# Designing a minibinder for a Streptomyces DUF6193 protein

The target was a DUF6193 family natural product biosynthesis protein from Streptomyces.

Target sequence: MAEKWSRYLIPGPYEDLEMLHAAHAEPRLRALFPFTSHGALMFSRCTGFPFSQDISAIHPLGDPRYGVHHRGEPFSREPDYTAEEAAAVVVARMSETWGPAAAGTQHDLRDREDQ

Starting minibinder: HKYKVEAYQINYSPYATEEDKKRAKEIAEELYENGIDNIYELVGSDGIVYVNEDGLLGAYVPDKFEIMLALVEV

Modelled complex:
Amino acid sequence: MAEKWSRYLIPGPYEDLEMLHAAHAEPRLRALFPFTSHGALMFSRCTGFPFSQDISAIHPLGDPRYGVHHRGEPFSREPDYTAEEAAAVVVARMSETWGPAAAGTQHDLRDREDQ
Amino acid sequence: HKYKVEAYQINYSPYATEEDKKRAKEIAEELYENGIDNIYELVGSDGIVYVNEDGLLGAYVPDKFEIMLALVEV
């Protein structure tokens, strides 16, 4: 996990560093496995593929504004947030029982939770 | 060397229509069942195929969807 975050937090030509730093500053998000798609920052509760997708994603809306997209909901550009507010919203929507990302896949995670 | 898809995951664009989502599922299932030989035809001229930072093959159609694929050599 720390190695995956380190790849994103190195200054480079492509990453939205404000979004990444804001998410990394949240202890509960820092403990998850980050990945990106379509420019959005996503978080997996497992480190193996397929990843879990049950945590809200942070979307850039144009600097310095960000949206939070919730699984199964229509995309909306409102409300918009600062990067820090978006990270806090993601954490607030997480189940309190969700801890650090676990080894394995989303299927292994689901099997453990269904017991 | 031939490759089979061991697993896949679809990440929809926030702008994906229901038709885009249906197409993504069809492509992903085709690749899963029959391998990746036709991947460029399936994603079309707008599709981008690449290997991402986790070693997964990405079939990315901007503003519609991305299909991430874990491959195994057979």
């Amino acid at each position: 996990m720390a190695e995956k975050w380190s790849r994103y937090l190195i200054p480079g030509p492509y990453e939205d560093l404000e979004m990444l730093h804001a998410a990394h500053a949240e202890p509960r998000l820092r403990a998850l496995f980050p990945f990106t798609s379509h420019g959005a920052l996503m978080f997996s509760r497992c480190t193996g593929f397929p990843f879990s997708q049950d945590i809200s994603a942070i979307h850039p809306l144009g600097d310095p504004r960000y949206g939070v997209h919730h699984r199964g909901e229509p995309f909306s550009r409102e409300p918009d947030y600062t990067a820090e507010e978006a990270a806090a919203v993601v954490v607030a929507r997480m189940s309190e029982t969700w801890g650090p990302a676990a080894a394995g896949t989303q299927h292994d995670l689901r099997d453990r939770e269904d017991q | 060397h031939k490759y089979k898809v061991e697993a896949y995951q679809i990440n929809y664009s926030p702008y994906a229509t229901e038709e885009d989502k249906k197409r993504a599922k069809e492509i992903a299932e085709e690749l899963y069942e029959n391998g990746i030989d036709n991947i460029y035809e399936l994603v079309g001229s707008d599709g981008i195929v690449y290997v991402n930072e986790d070693g997964l093959l990405g079939a990315y159609v901007p503003d519609k969807f991305e299909i991430m694929l874990a491959l195994v050599e057979v």

Every structure and every change in binding described here was predicted by computer, and none was measured.

## The first strand and the acidic loop

The first design made the replacement Q9V. Q9, on the binder's first strand, lay against the target's F49 and Q53 and hydrogen bonded to the backbone of its F51. Where valine was put in, predicted affinity fell steeply, and no reliable bound structure emerged. Valine suits a strand, but its side chain is short and cannot hydrogen bond, which may have been the problem. The starting sequence remained the template, the best design so far and the basis for the next.

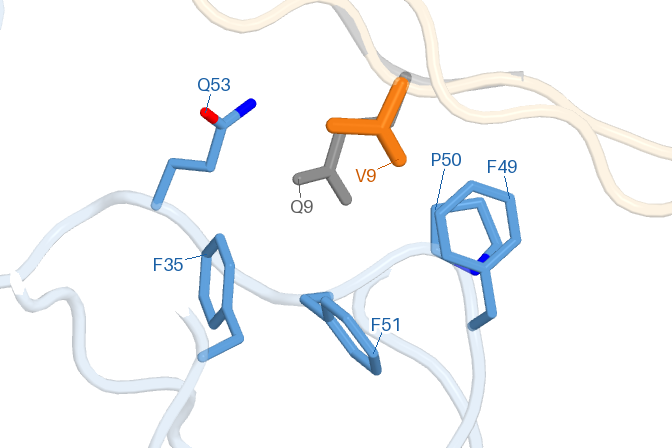
Q9V overlaid on the template's pose near target F49, P50, F51 and Q53, with the old side chain gray, the new one orange and the target's residues blue. Dashes in these pictures mark polar contacts in a single prediction; the text follows the consensus of the predictions, so the two can differ.

Next came E53Q, in a binder loop. E53 rested on the target's K4 and Y8, with a hydrogen bond to Y8 and a backbone hydrogen bond involving R7. With the replacement applied, predicted binding stayed about flat, so the template kept E53. Glutamine touched all three target residues and retained the R7 bond, although the Y8 bond disappeared, as did a backbone hydrogen bond between binder S13 and target H38. In this template, an uncharged side chain of similar shape was apparently enough.

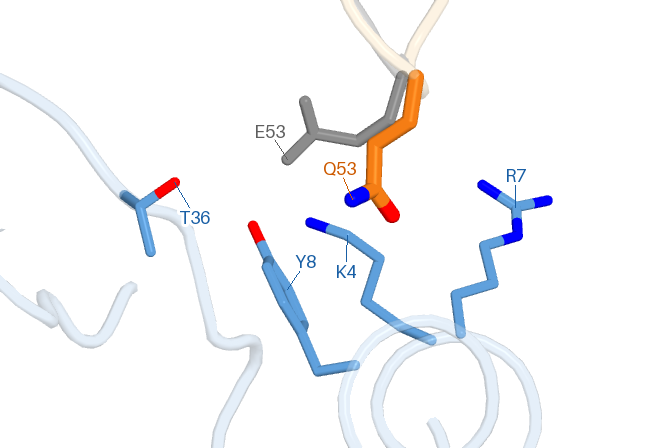
E53Q beside target K4, R7, Y8 and T36.

## The fourth strand and the F49 patch

L69N changed a residue on the binder's fourth strand that only grazed target F49. It made the binder a far worse partner in the prediction, with no convincing placement on the target. So faint a contact does not explain the loss. Side chains alternate sides along a strand, and the neighboring M68 and A70 both faced F49, so L69 may have pointed into the binder's own core, where a polar asparagine would fit poorly.

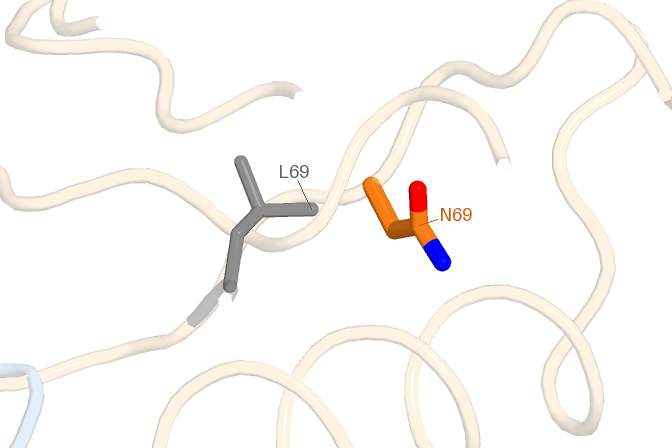
L69N overlaid on the template's pose, with no target residue near enough to draw.

Q9R put arginine in place of the glutamine that bonded to the target's F51 backbone. Following this replacement, the binder was predicted to hold the target far less tightly, and its position became uncertain. Arginine can donate hydrogen bonds, but its extra length and positive charge probably sat badly beside the nonpolar ring of target F49.

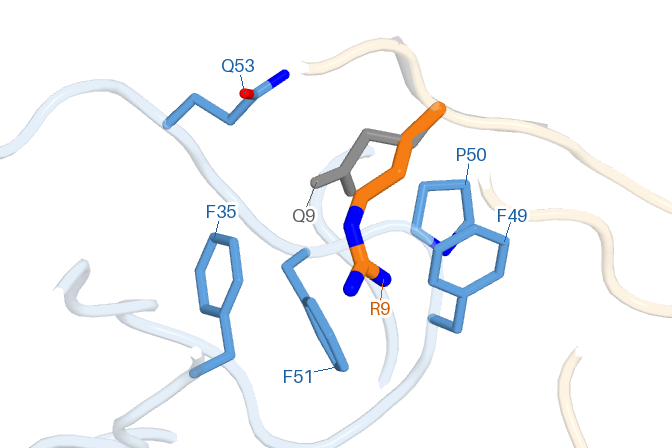
Q9R overlaid on the template's pose near target F49, P50, F51 and Q53.

## Across from K4 and R7

The binder's D54, in the same loop as E53, formed salt bridges with K4 and R7 on a target helix. Where D54Y was made, predicted affinity slipped, a clear loss though milder than those at positions 9 and 69. There was no dependable complex to inspect. The likely cost was trading a small, negatively charged group for a bulky neutral ring next to positively charged side chains.

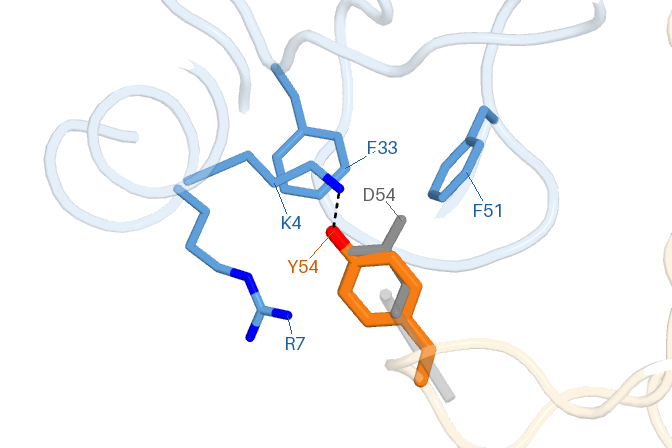
D54Y among target K4, R7, F33 and F51.

## Along F49, F51 and Q53

Q9W placed a large aromatic side chain where binder Q9 had lain against target F49 and Q53. Once it was applied, computed binding went down sharply, and the binder found no well-defined position. Tryptophan can pack well with phenylalanine, but its rigid rings probably could not both fit here and reproduce glutamine's bond to the F51 backbone.

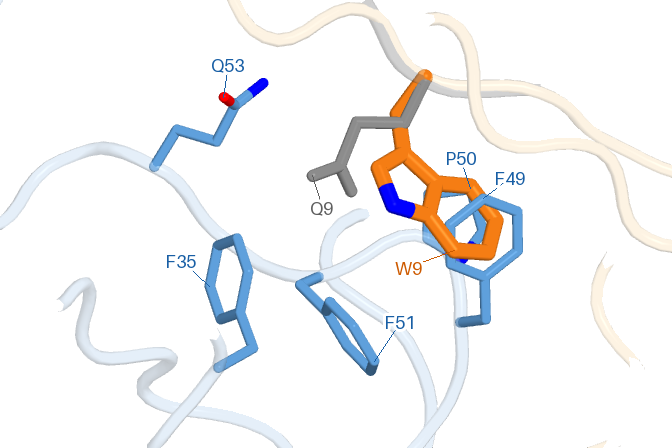
Q9W overlaid on the template's pose near target F49, P50, F51 and Q53.

Q9L offered a side chain close to glutamine in size, at the same spot between target F49 and Q53. This made the binder bind far worse in the prediction, again without a trustworthy complex. Leucine supplies ample nonpolar surface but has no amide, which suggested that filling the space was not enough.

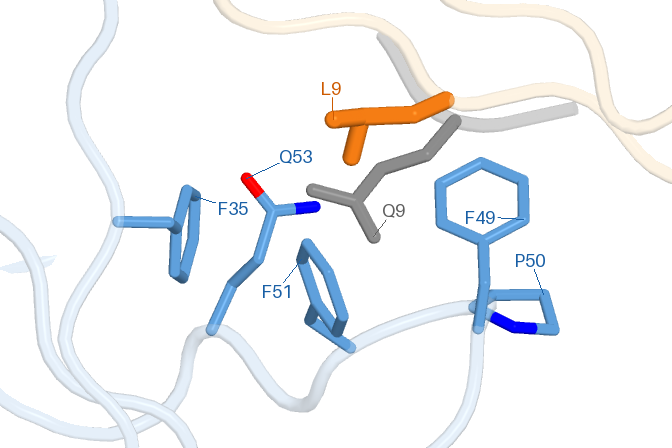
Q9L overlaid on the template's pose near target F49, P50, F51 and Q53.

Q9K swapped the amide that reached the target's F51 backbone for an amine on a flexible chain. Following the swap, the binder was expected to bind much less tightly, and its placement was unresolved. As with arginine, a hydrogen bond donor did not suffice, perhaps because a charged group is costly to pull out of water.

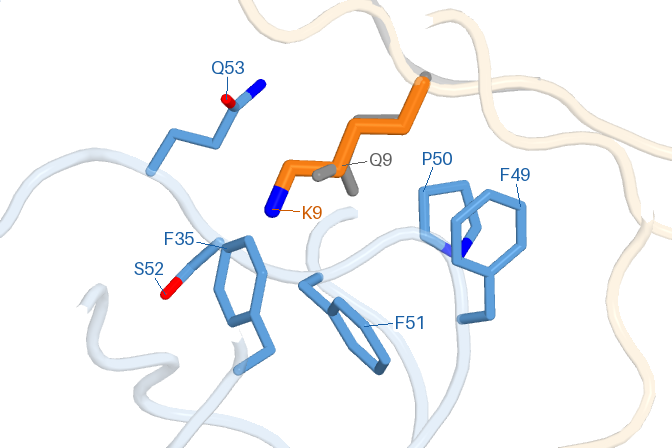
Q9K overlaid on the template's pose near target F49, F51, S52 and Q53.

Q9A trimmed the side chain that touched target F49, F51 and Q53 down to a methyl group. With alanine there, predicted affinity dropped steeply and no credible bound arrangement appeared. Alanine is unlikely to clash, so crowding could not account for all the losses at this position. The reading that fit every variant was that glutamine supplied a neutral hydrogen bonding group at just the right reach.

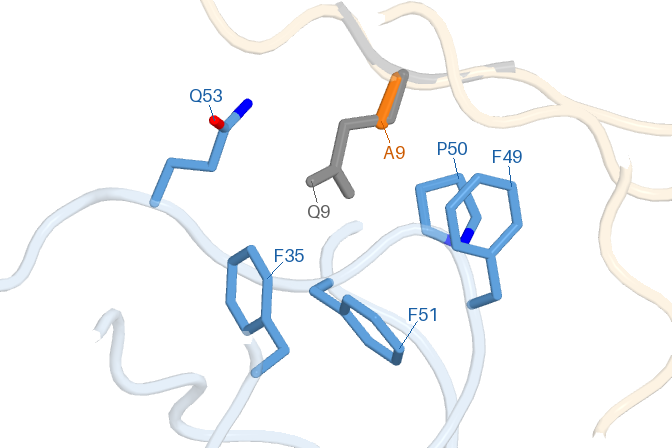
Q9A overlaid on the template's pose near target F49, P50, F51 and Q53.

## The third strand and the loop before it

G58S added a small side chain on the binder's third strand, where glycine had made no lasting contact with the target. When it was applied, predicted binding went up by a wide margin, and this design became the template. S58 made no lasting contact either, so direct interactions do not explain the gain. Glycine is flexible and tends to destabilize sheets, and serine may have steadied the strand that carries the binder's contact residues L56 and Y60.

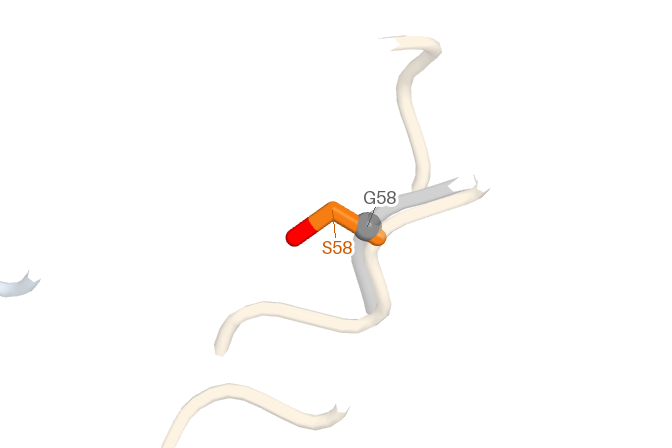
G58S, with no target residue near enough to draw.

E53D shortened the loop's glutamate by one carbon. In the new template, binder E53 had a salt bridge with target K4 as well as its packing and its hydrogen bonds with R7 and Y8. The replacement left the binder's predicted binding essentially unchanged and was not kept. Aspartate only brushed K4, R7 and Y8. Either those close contacts contributed little, or a negative charge nearby was enough to stand in for them.

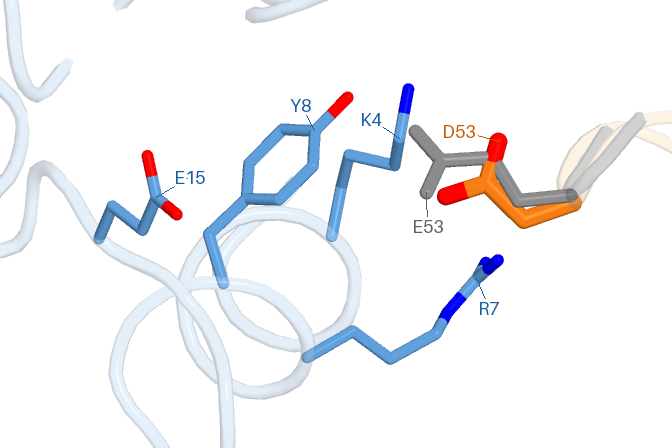
E53D beside target K4, R7, Y8 and E15.

## Nonpolar contacts around F49

A7I enlarged a residue on the binder's first strand that sat against target F49 and P50. Following this replacement, the binder was predicted to bind far less tightly, with no reliable docked structure. Alanine already reached the target, so a branched isoleucine probably had too little room and held the surfaces apart.

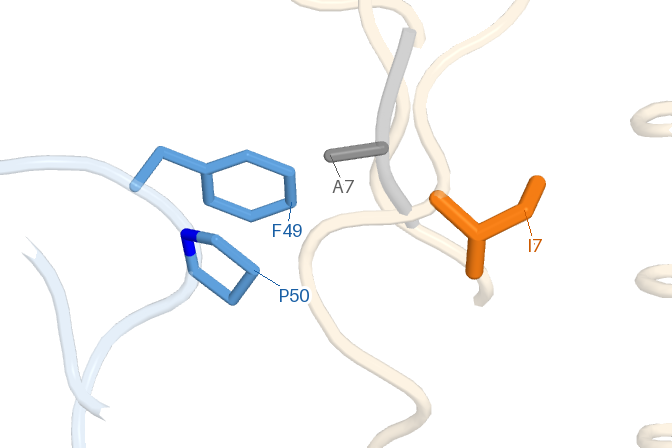
A7I overlaid on the template's pose beside target F49 and P50.

L56A shrank a residue on the binder's third strand that nestled against target F49 and F51. Where it was made, computed affinity fell a long way. A56 had no consistent contact with the target, and the backbone hydrogen bond between binder S13 and target H38 was also lost. Leucine had likely shielded the two phenylalanine rings from water, and alanine was too short to do so.

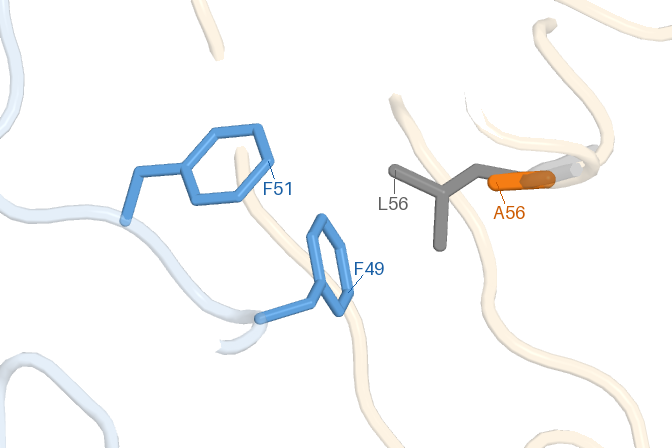
L56A beside target F49 and F51.

## The target strands near S37

N11Y changed a residue on the binder's first strand that touched target S37 and made a backbone hydrogen bond with H38. With tyrosine in place, predicted binding went up clearly, and this design became the template, carrying both G58S and N11Y. Y11 kept the earlier contacts and also reached target F35 and M42. An aromatic ring suits phenylalanine and methionine, so covering this nonpolar surface was the likely source of the gain.

Other contacts shifted too. Binder Q9 now touched target P50, and binder D54 touched F33. Meanwhile, the binder loop after position 11 gave up S13's hydrogen bond to H38, P14's contact with H59 and Y15's contact with F75, so those were apparently expendable.

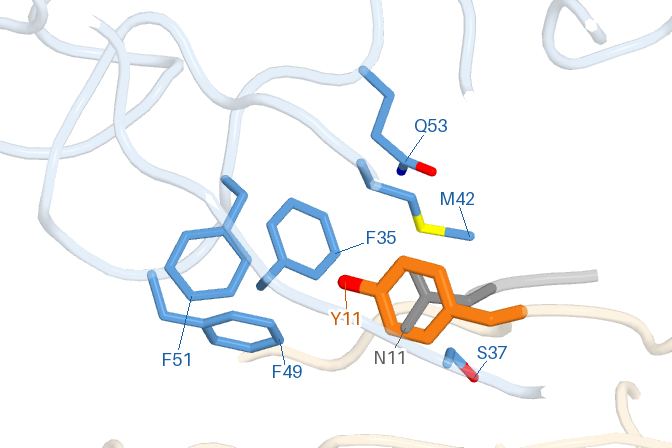
N11Y among target F35, S37, M42, F49, F51 and Q53.

## The binder's helix

K25E reversed a charge on the binder's first helix, where lysine had no persistent contact with the target. In the prediction, it made the binder neither better nor worse to any real degree, and the template kept K25. Glutamate also stayed clear of the target, which probably explained why the charge mattered so little.

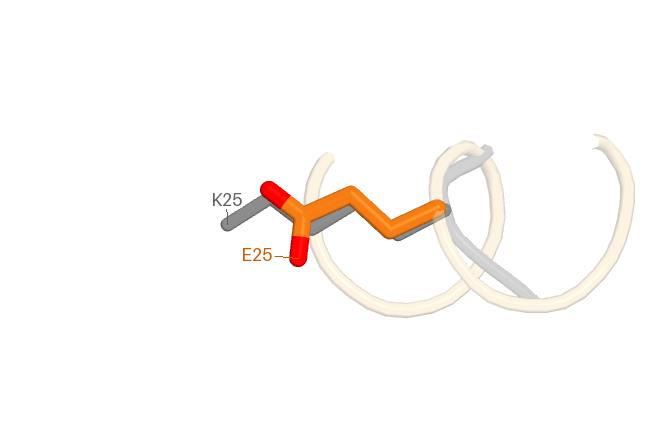
K25E, with no target residue near enough to draw.

## The K4–Y8 helix and the H38 loop

E53Q was then made in the template containing Y11. Here binder E53 formed salt bridges with both K4 and R7 of the target, while packing against K4 and Y8 and hydrogen bonding to Y8. Following the replacement, the binder was predicted to bind less tightly, and the design was dropped.

Glutamine still touched K4 and made a backbone hydrogen bond with R7, but the salt bridges and Y8 contacts were gone. Binder Q9 also lost touch with target Q53, and binder Y11 and E66 lost their backbone hydrogen bonds with H38. The same replacement had been harmless in the starting sequence, where E53 had no salt bridge, so the charge seemed to matter more once it was paired.

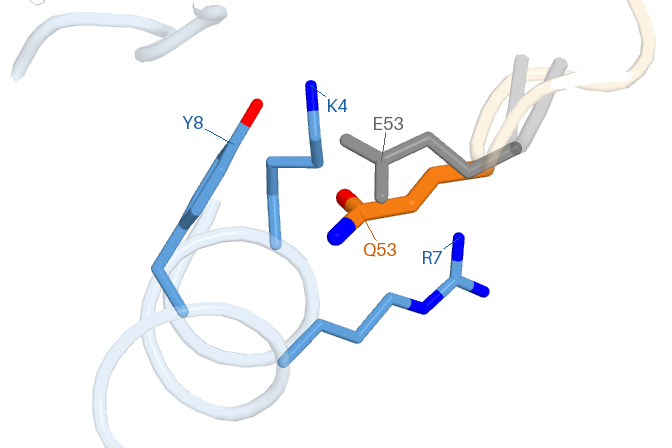
E53Q beside target K4, R7 and Y8.

F65Q replaced a phenylalanine on the binder's fourth strand that made only glancing contact with target H38. Where glutamine took its place, predicted affinity plunged and the binder had no clear position on the target. The contact alone does not account for that. Like L69, F65 may have supported the binder's own fold, in this case right next to E66, which hydrogen bonded with target S37 and H38.

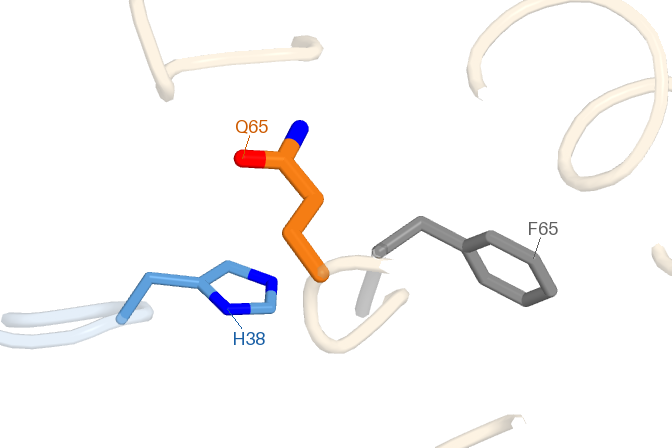
F65Q overlaid on the template's pose beside target H38.

E53D was also made in the Y11 template, shortening the binder side chain that paired with target K4 and R7 and bonded to Y8. With it applied, predicted binding stayed about level, and E53 was retained. Aspartate lost the K4 and Y8 contacts but lay against R7 and kept that salt bridge. Together with the glutamine result, this suggested that charge counted for more than length in this template.

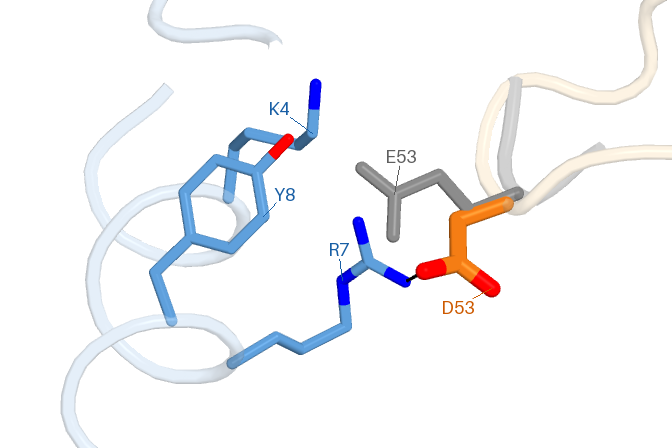
E53D beside target K4, R7 and Y8.

## The complex as a whole

The best design was the starting sequence with G58S and N11Y. It was predicted to bind far better than the start, with a confidently modelled interface.

Final minibinder: HKYKVEAYQIYYSPYATEEDKKRAKEIAEELYENGIDNIYELVGSDGIVYVNEDGLLSAYVPDKFEIMLALVEV

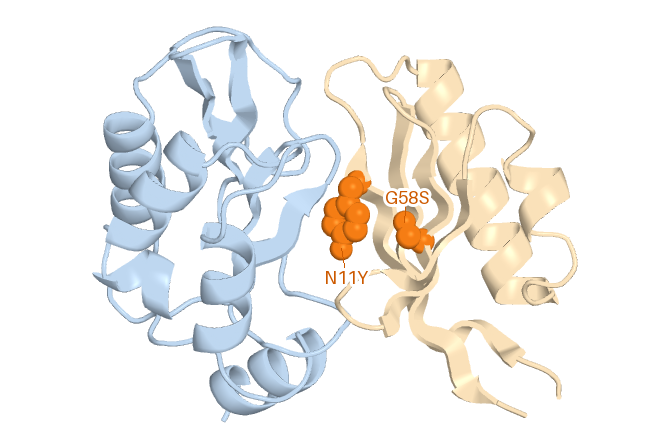
The final complex, with the target pale blue, the binder pale orange and the side chains at binder positions 11 and 58 as orange spheres.

## What this target wants from a binder

The predictions favored a close fit around the target's F49, P50 and F51. On the binder, that meant a small alanine at 7, a larger nonpolar leucine at 56, and glutamine at 9 to hydrogen bond with the F51 backbone. None of the tested substitutes for Q9 came close. Binder M68 and A70 also covered F49, though neither was varied.

Nearby, the predictions favored tyrosine at binder position 11, spanning target F35, S37 and M42. Binder Y11 and E66 hydrogen bonded with H38, and S13 and Y60 packed against it. Opposite the target's K4 and R7, negative charge was preferred, with aspartate at 54 and either glutamate or aspartate at 53.

Positions with little or no target contact mattered as well. The predictions favored serine over glycine at 58 and keeping F65 and L69, plausibly for the sake of the binder's sheet. They argued against replacing Q9, adding bulk at 7, shrinking 56, neutralizing the acidic loop, or putting polar side chains at 65 and 69.